Engineer: The target is a response regulator from Paracoccus, possibly a single domain of it: MMYRIMIVEDEYWTAMHLANEARDRRAIVLGPISSIEKAVKFLEGPEPPDVAILDIQLRFDEVFPLADMMREARIPFIFATGYEPEDLPERFSDVPHFVKPFMGGECIEAVLDLAAAKRAAE

The starting binder is this nanobody: QVQLVESGGGLVQAGGSLRLSCAASGRTLSVYAMAWFRQAPGKEREFVAAVKWNGKTDYADSVKGRFTISRDNAKNTVFLQMNSLKPEDTAVYYCAAKLNGLRPDWDDGADYWGQGTQVTVSS

Structure prediction before any mutation:
Amino acid sequence: MMYRIMIVEDEYWTAMHLANEARDRRAIVLGPISSIEKAVKFLEGPEPPDVAILDIQLRFDEVFPLADMMREARIPFIFATGYEPEDLPERFSDVPHFVKPFMGGECIEAVLDLAAAKRAAE
Amino acid sequence: QVQLVESGGGLVQAGGSLRLSCAASGRTLSVYAMAWFRQAPGKEREFVAAVKWNGKTDYADSVKGRFTISRDNAKNTVFLQMNSLKPEDTAVYYCAAKLNGLRPDWDDGADYWGQGTQVTVSS
């Protein structure tokens, strides 16, 4: 079973690493995407992601509205971060996060576990 | 599929203690937030305690300082330590799980429920 992972990350090496780890585990990678606008197009498209990895440290200050949209679409996600997030809105306190530099394989396995659990509950 | 099995309930005198366990099957607890709820006869089910993916906990006001929720992800088990029990704590206690990240509160319920374990606190 192939899962569709959307990766929203604007740092090239991190994005490439996550994408490679996902492909090694036979997931379909949507992205990597550095634009919130393009991420929204995937969500509104005919083949939305099963799960996403969202970089909190995007330079656009728009990642949290995207996270809200994903929650409304019932698409699970995790956050990636360079540090412990001091300003993470409380409404996302239930969302797992990984601190950079993280082990990309562990991050991808965690997000695939989340996707699998979501599918099993449906 | 996740199945939740509660244990540790029973009859206890007021002021006593009990420790409830909730064993989860299937996928690991790392993808679920876990909670305890209780339902007394003739009353609606009420929130007791929750533990998040990062170990942070939340408690109903009526149990703060007396009850402690904890989790052991390696054993796929959640615990509720109940101290200083009162007759008002008499209820069926349910373990509950919901997928991380989709719903920050428990108002809409949970994805999975256990069958419950009876706790009876006598005067």
């Amino acid at each position: 079973m192939m899962y569709r992972i959307m990766i929203v990350e604007d740092e090239y090496w991190t994005a490439m690493h996550l994408a490679n780890e996902a492909r090694d585990r036979r997931a379909i990678v949507l992205g990597p995407i550095s634009s919130i606008e393009k991420a929204v197009k995937f969500l509104e498209g005919p083949e939305p992601p099963d799960v996403a990895i969202l970089d909190i440290q995007l330079r656009f200050d728009e990642v949290f509205p995207l996270a809200d949209m994903m929650r409304e679409a019932r698409i699970p996600f995790i956050f990636a971060t360079g540090y412990e997030p001091e300003d993470l809105p409380e409404r996302f306190s239930d969302v797992p996060h990984f601190v950079k530099p993280f082990m990309g394989g562990e991050c991808i396995e965690a997000v695939l576990d989340l996707a699998a659990a979501k599918r099993a509950a449906e | 599929q996740v199945q939740l099995v509660e244990s540790g309930g029973g009859l206890v005198q007021a002021g006593g203690s009990l420790r409830l366990s909730c064993a989860a099957s299937g996928r690991t607890l790392s993808v679920y937030a876990m909670a305890w709820f209780r339902q007394a006869p003739g009353k609606e089910r009420e929130f007791v305690a929750a533990v998040k993916w990062n170990g942070k906990t939340d408690y109903a006001d009526s149990v703060k300082g007396r009850f402690t929720i904890s989790r052991d992800n390696a054993k796929n088990t959640v615990f509720l330590q109940m101290n200083s029990l009162k007759p008002e704590d008499t209820a069926v206690y349910y373990c509950a799980a919901k997928l991380n990240g989709l719903r920050p509160d428990w108002d809409d319920g949970a994805d999975y429920w256990g069958q419950g374990t009876q706790v009876t606190v006598s005067s």

Where does it sit?

Analyst: It covers the target's S93 to H97 stretch, a helix running through D113 to A121, and a patch around R71 and R74. Numbering is sequential along each chain, with no antibody scheme. All structures and outcomes here come from a structure prediction model rather than measurement, and real binding may differ.

Engineer: We begin with R103Q in the binder's CDR3, where the arginine only grazes target R71 and D94. How does it fare?

Analyst: It comes out ahead in the prediction and becomes the parent sequence, the design that further swaps build on. Glutamine just brushes target R74 and D94. Removing a positive charge near the target's arginines may ease repulsion.

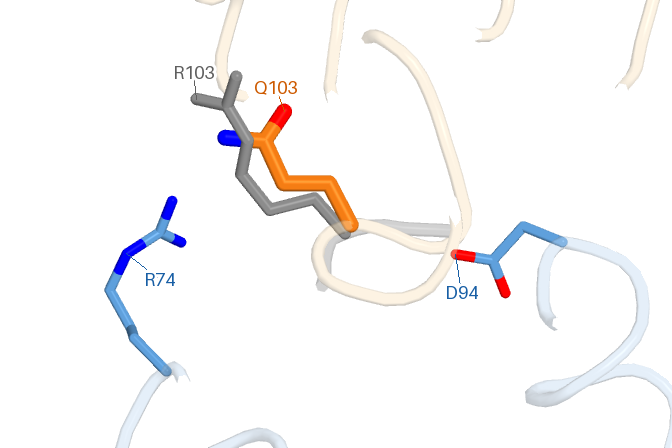
R103Q beside target R74 and D94, with the old side chain gray, the new one orange and target residues blue. Throughout, dashed lines are the polar contacts of just the one model drawn; the text counts only contacts that most of the models share.

Engineer: What about G101K in CDR3? The glycine's backbone hydrogen-bonds to target R71 and D94.

Analyst: That swap is computed to be strongly unfavorable, leaving no reliable pose. The close backbone approach probably allows little room for a side chain.

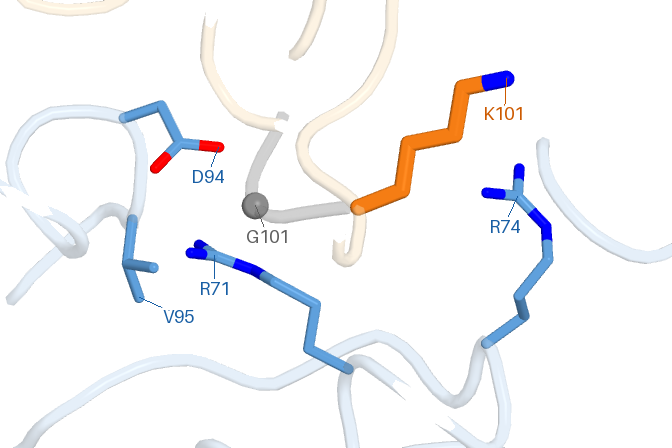
G101K laid onto the parent's pose, near target R71, R74 and D94.

Engineer: This round combines N100A, Q103R, P104G and D108S in CDR3. N100 rests on target P96, Q103 brushes R74 and D94, P104 lies against R71 and R91, and D108 has no lasting contact.

Analyst: It comes out far behind in the prediction, and the binder cannot be placed with confidence. Trading rigid proline for glycine could loosen the loop, though the swaps can't be separated here.

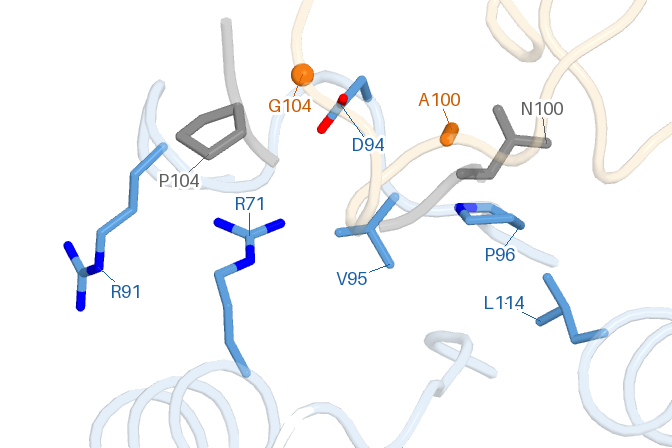
N100A and P104G with target R71, R91 and P96.

Engineer: And K52H in CDR2, with L99M, G101R and L102K in CDR3? K52 hydrogen-bonds to target S93, and G101 to R71 and D94. L99 touches target L114 and K118, while L102 meets R74, I75, P76 and K118.

Analyst: The set is computed to be very unfavorable, with no dependable pose. It removes the glycine and brings positive charges toward an already positive patch, and either could hurt.

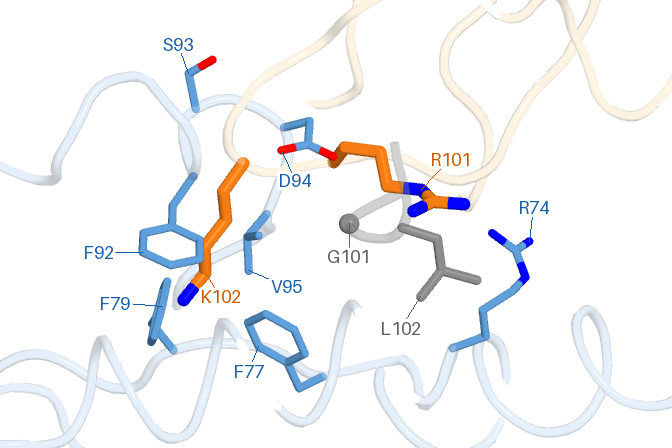
L102K and G101R laid onto the parent's pose, near target R74, F77 and D94.

Engineer: How about L99I with Y112V, both in CDR3? L99 leans on target L114 and K118, and Y112 hardly reaches A120 and A121.

Analyst: The pair is computed to be favorable and joins R103Q in the parent sequence. I99 sits against target A117 and K118, while V112 makes no consistent contact. Isoleucine's branching may suit the helix surface, but either swap could be responsible.

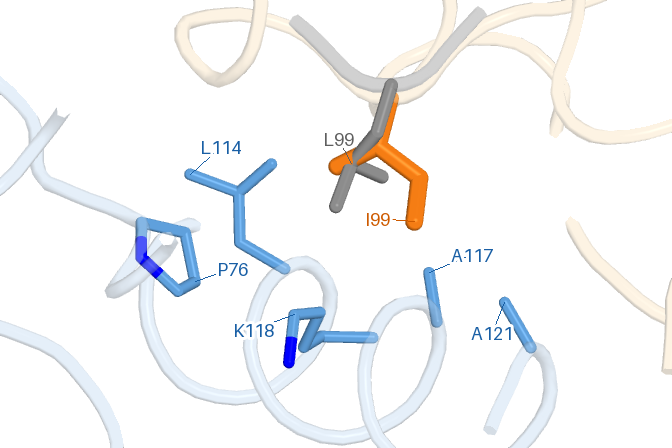
L99I against target L114, A117 and K118.

Engineer: Now take R27F in CDR1 with N100V. R27 lies on target A116 and A117, and N100 on P96.

Analyst: They come out behind in the prediction. V100 still touches target P96, but F27 loses steady contact. Hydrogen bonds also vanish from binder W53 to the target's S93 backbone, and between the backbones of binder G101 and target D94, suggesting a shifted fit.

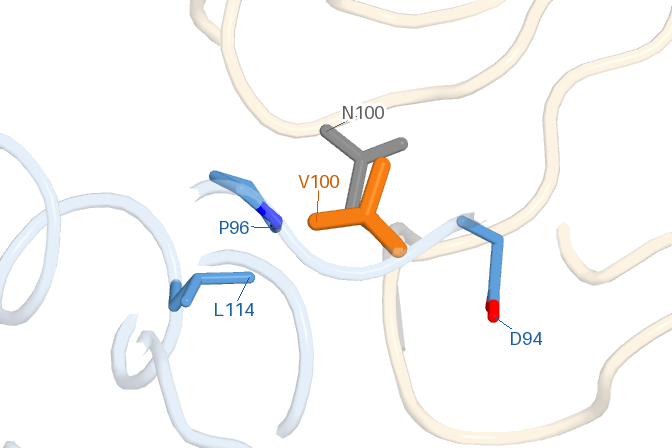
N100V near target D94, P96 and L114.

Engineer: What of N100G, G101D, L102Y and D111G in CDR3? N100 touches target P96, G101 bonds to R71 and D94, L102 contacts R74, P76 and K118, and D111 skims R74.

Analyst: The prediction puts this far behind, without a trustworthy pose. Even an acidic replacement for G101 appears in a losing design, which fits a need for glycine, although the other swaps cloud that reading.

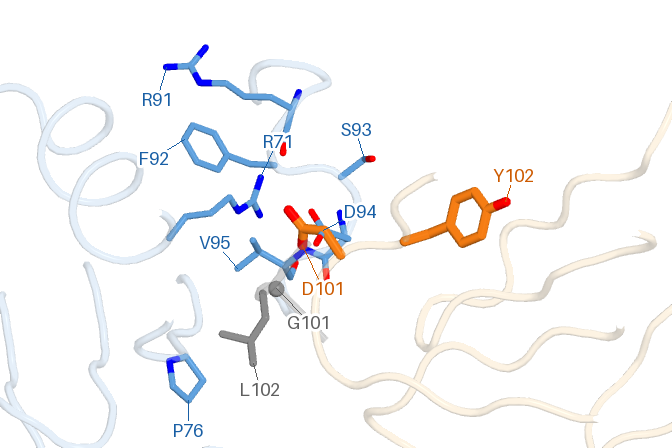
L102Y and G101D laid onto the parent's pose, near target R71, P76 and D94.

Engineer: Then W53F with G101R? W53 in CDR2 lies along target D94 to H97 and hydrogen-bonds to the S93 and V95 backbones. G101 holds target R71 and D94.

Analyst: This round is computed to be highly unfavorable, and no clear pose emerges. Phenylalanine lacks tryptophan's ring NH donor, but losing the glycine might be enough by itself.

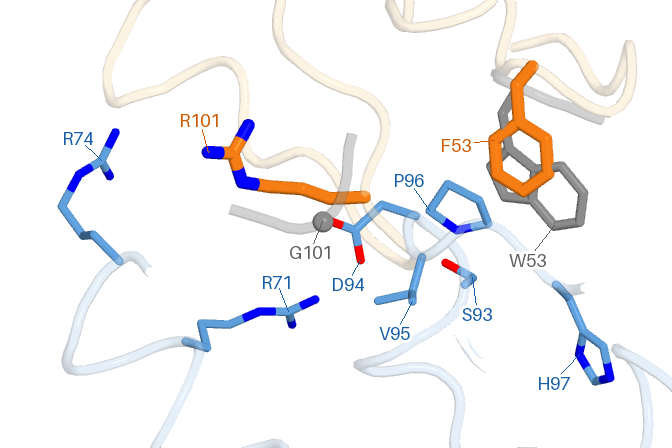
W53F and G101R laid onto the parent's pose, near target R71 and S93 to H97.

Engineer: Consider Y32N with W53V. Y32 in CDR1 lightly touches target A117, and W53 spans S93 to H97.

Analyst: Together they fall far behind in the prediction, with the binder's placement uncertain. Valine probably cannot replace tryptophan's broad surface and hydrogen bonding, though Y32N may contribute.

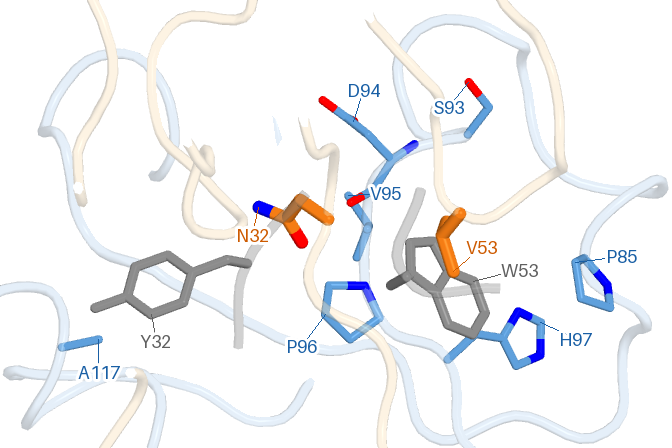
W53V and Y32N with target S93 to H97 and A117.

Engineer: What happens with K52E and I99P? K52 bonds to target S93, and I99 rests on A117 and K118.

Analyst: They are computed to be strongly unfavorable. E52 only grazes target D94, while P99 contacts A117, K118 and A121. Gains include a salt bridge from binder K56 to target E90, but G101 loses a hydrogen bond to target D94, and CDR1 loses some helix packing. Repulsion from D94 or proline's backbone constraint may be the cause.

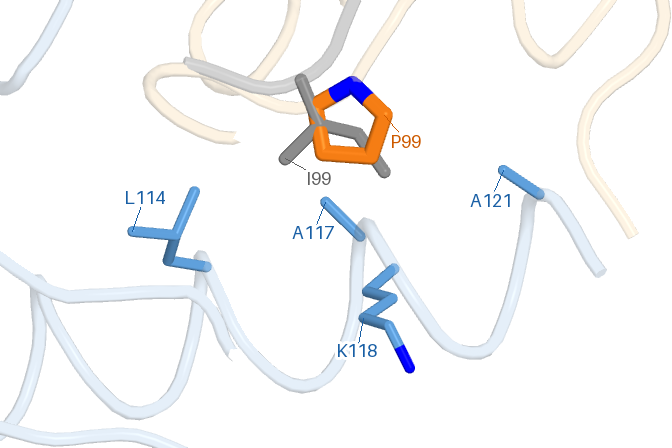
I99P beside target A117, K118 and A121.

Engineer: And V31H with W53V? V31 in CDR1 sits on target D113 and L114, and W53 on the stretch around P96.

Analyst: This comes out far behind in the prediction. The binder adopts a different pose, with H31 against target F98 and hydrogen-bonded to E106, and V53 without a stable contact. That again suggests tryptophan anchors the original pose.

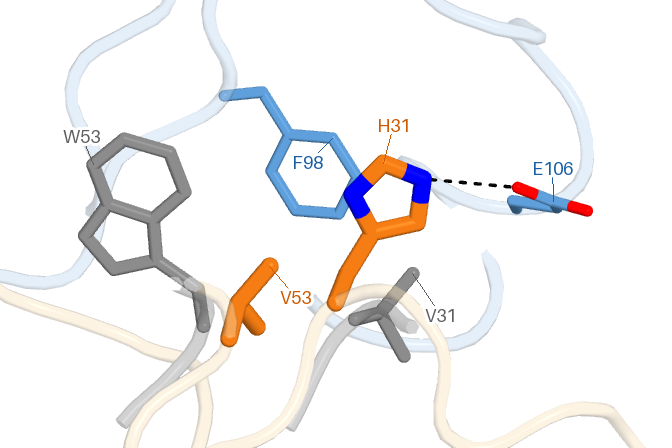
W53V and V31H near target F98 and E106, with the old binder laid onto the new pose.

Engineer: What does R27Y do alone, replacing the arginine on target A116 and A117?

Analyst: It is computed to be unfavorable. Tyrosine lies on target A116 and A120 instead, a shift that doesn't clearly explain the loss.

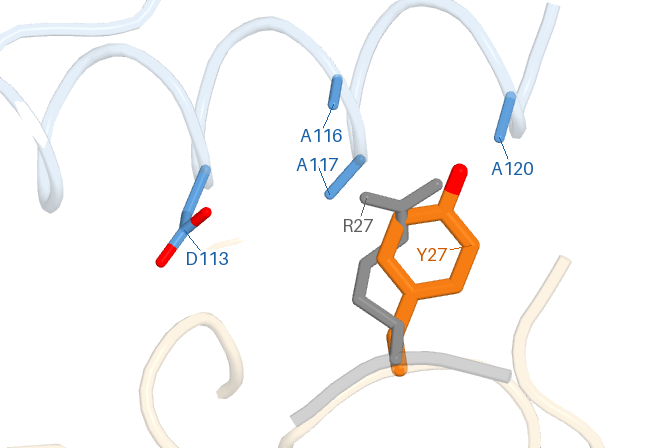
R27Y beside target A116, A117 and A120.

Engineer: And V31Y alone, where valine touches target D113 and L114?

Analyst: It lands far behind in the prediction, lacking a convincing pose. The larger ring may be hard to accommodate in this parent sequence.

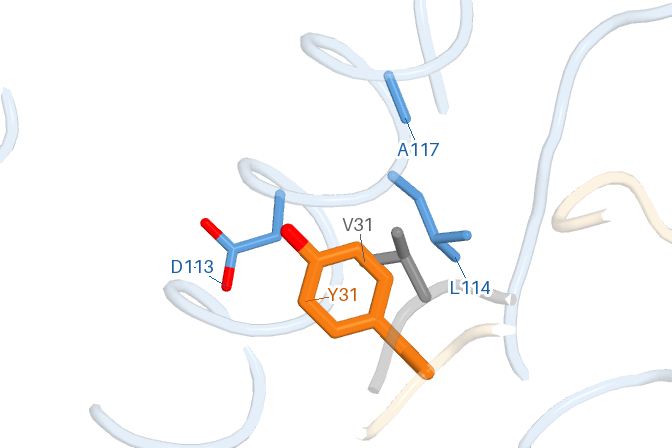
V31Y laid onto the parent's pose, near target D113, L114 and A117.

Engineer: How about R27L with I99K? R27 contacts target A116 and A117, and I99 contacts A117 and K118.

Analyst: The combination is computed to be very unfavorable, and the pose is unresolved. Lysine beside target K118 could be repelled, though its effect isn't isolated.

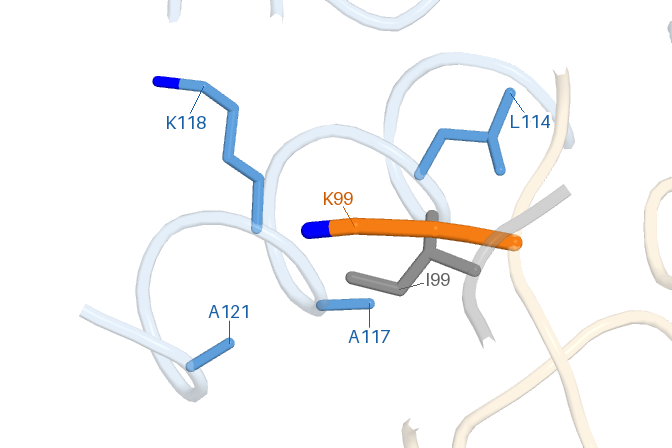
I99K near target L114, A117 and K118.

Engineer: What about N100A by itself, at the contact with target P96?

Analyst: It comes out behind in the prediction. Alanine keeps that contact, but binder W53 loses its bond to the target's S93 backbone, and P104 leaves target R71. Asparagine may help position the loops in this parent.

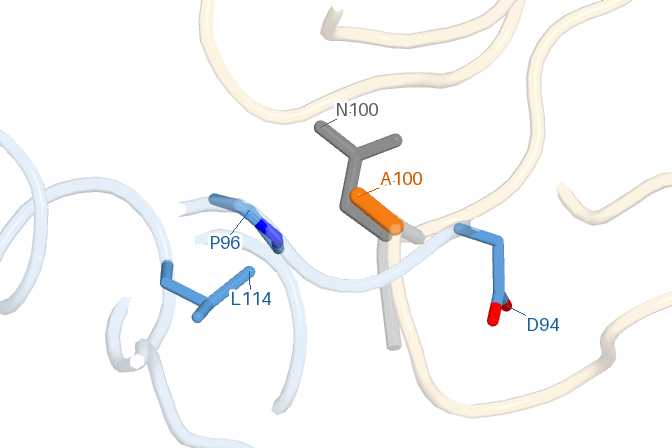
N100A with target D94, P96 and L114.

Engineer: This round joins R27Y, V31Y, K52G and N100A. R27 touches target A116 and A117, V31 meets D113 and L114, K52 bonds to S93, and N100 rests on P96.

Analyst: It comes out ahead in the prediction, and all four enter the parent sequence. Y27 hydrogen-bonds to target D113 and covers A116, A117 and A120. Y31 reaches target P96, A110, D113 and L114, A100 stays on P96, and G52 has no lasting contact.

Binder V2 and Y32 gain hydrogen bonds to the target backbone at A120 and A117. W53 trades its bond at target S93 for one at D94 and sheds some packing. Three of these swaps lose individually, so context matters. Perhaps K52G lets the binder settle where both tyrosines fit, but it isn't tested alone.

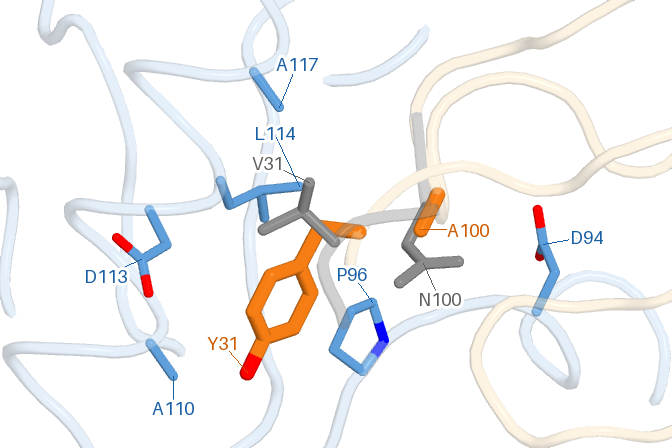
V31Y and N100A with target P96, A110, D113 and L114.

Engineer: What about Y32N, A100V, D111L and V112Y? Y32 bonds to target A117, A100 touches P96, D111 now forms a salt bridge with R74, and V112 rests on A121.

Analyst: That is computed to be strongly unfavorable, with no reliable placement. Leucine cannot keep the salt bridge, and asparagine may be too short to reach the helix, but no single swap can be blamed.

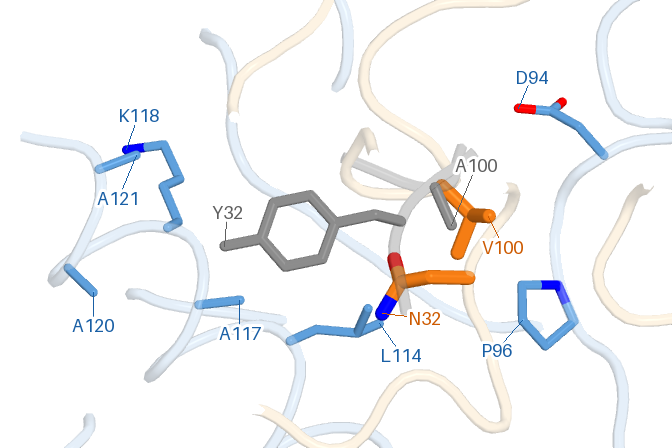
A100V and Y32N near target P96, L114 and A117.

Engineer: And Y31V, removing the ring that touches target P96, A110, D113 and L114?

Analyst: The reversal comes out far behind in the prediction. Valine reaches only target D113 and L114, and binder Y27 and V2 lose their hydrogen bonds to D113 and A120. In this parent, Y31 appears to seat the binder so that those bonds can form.

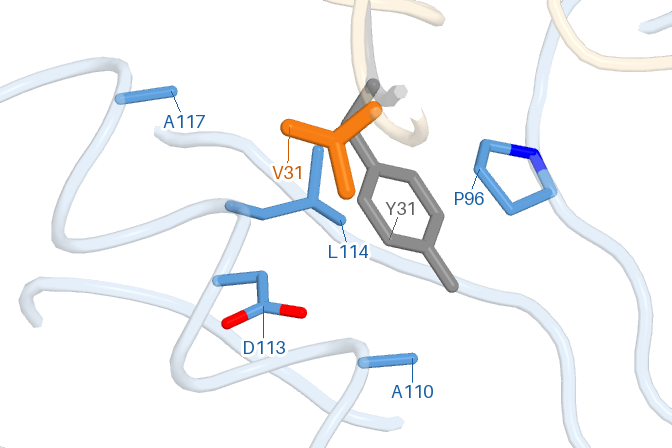
Y31V with target P96, A110, D113 and L114.

Engineer: Which design is best overall?

Analyst: The one carrying R27Y, V31Y, K52G, L99I, N100A, R103Q and Y112V. It comes out far ahead of the start in the prediction, with a confidently modelled interface: QVQLVESGGGLVQAGGSLRLSCAASGYTLSYYAMAWFRQAPGKEREFVAAVGWNGKTDYADSVKGRFTISRDNAKNTVFLQMNSLKPEDTAVYYCAAKIAGLQPDWDDGADVWGQGTQVTVSS

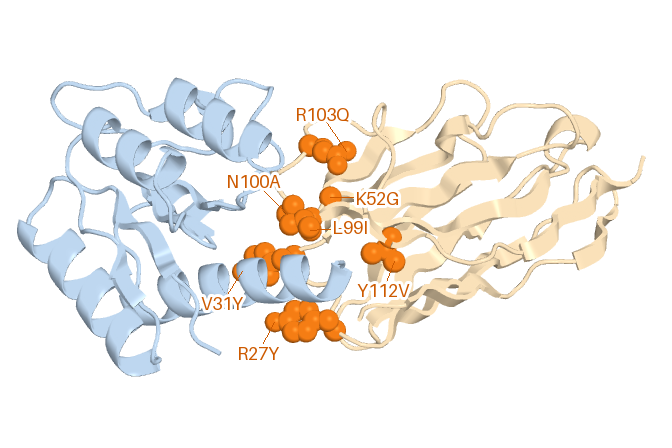
The final complex, with the target pale blue, the binder pale orange and side chains that differ from the start as orange spheres.

Engineer: So what does this target want from a binder?

Analyst: The predictions favor glycine at binder position 101, bonding through its backbone to target R71 and D94, and tryptophan at 53 against the D94 to P96 stretch. Around the target's arginines they favor nonpolar L102 and P104, neutral Q103 and acidic D111.

Along the target helix, they favor tyrosines at 27, 31 and 32, with branched nonpolar I99 and V112 nearby. Y27 and Y31 come out ahead only in the set that includes small G52 and A100, so those are best kept together. The predictions argue against a side chain at 101, a smaller residue at 53, and added positive charge in CDR3 facing target R71, R74 or K118.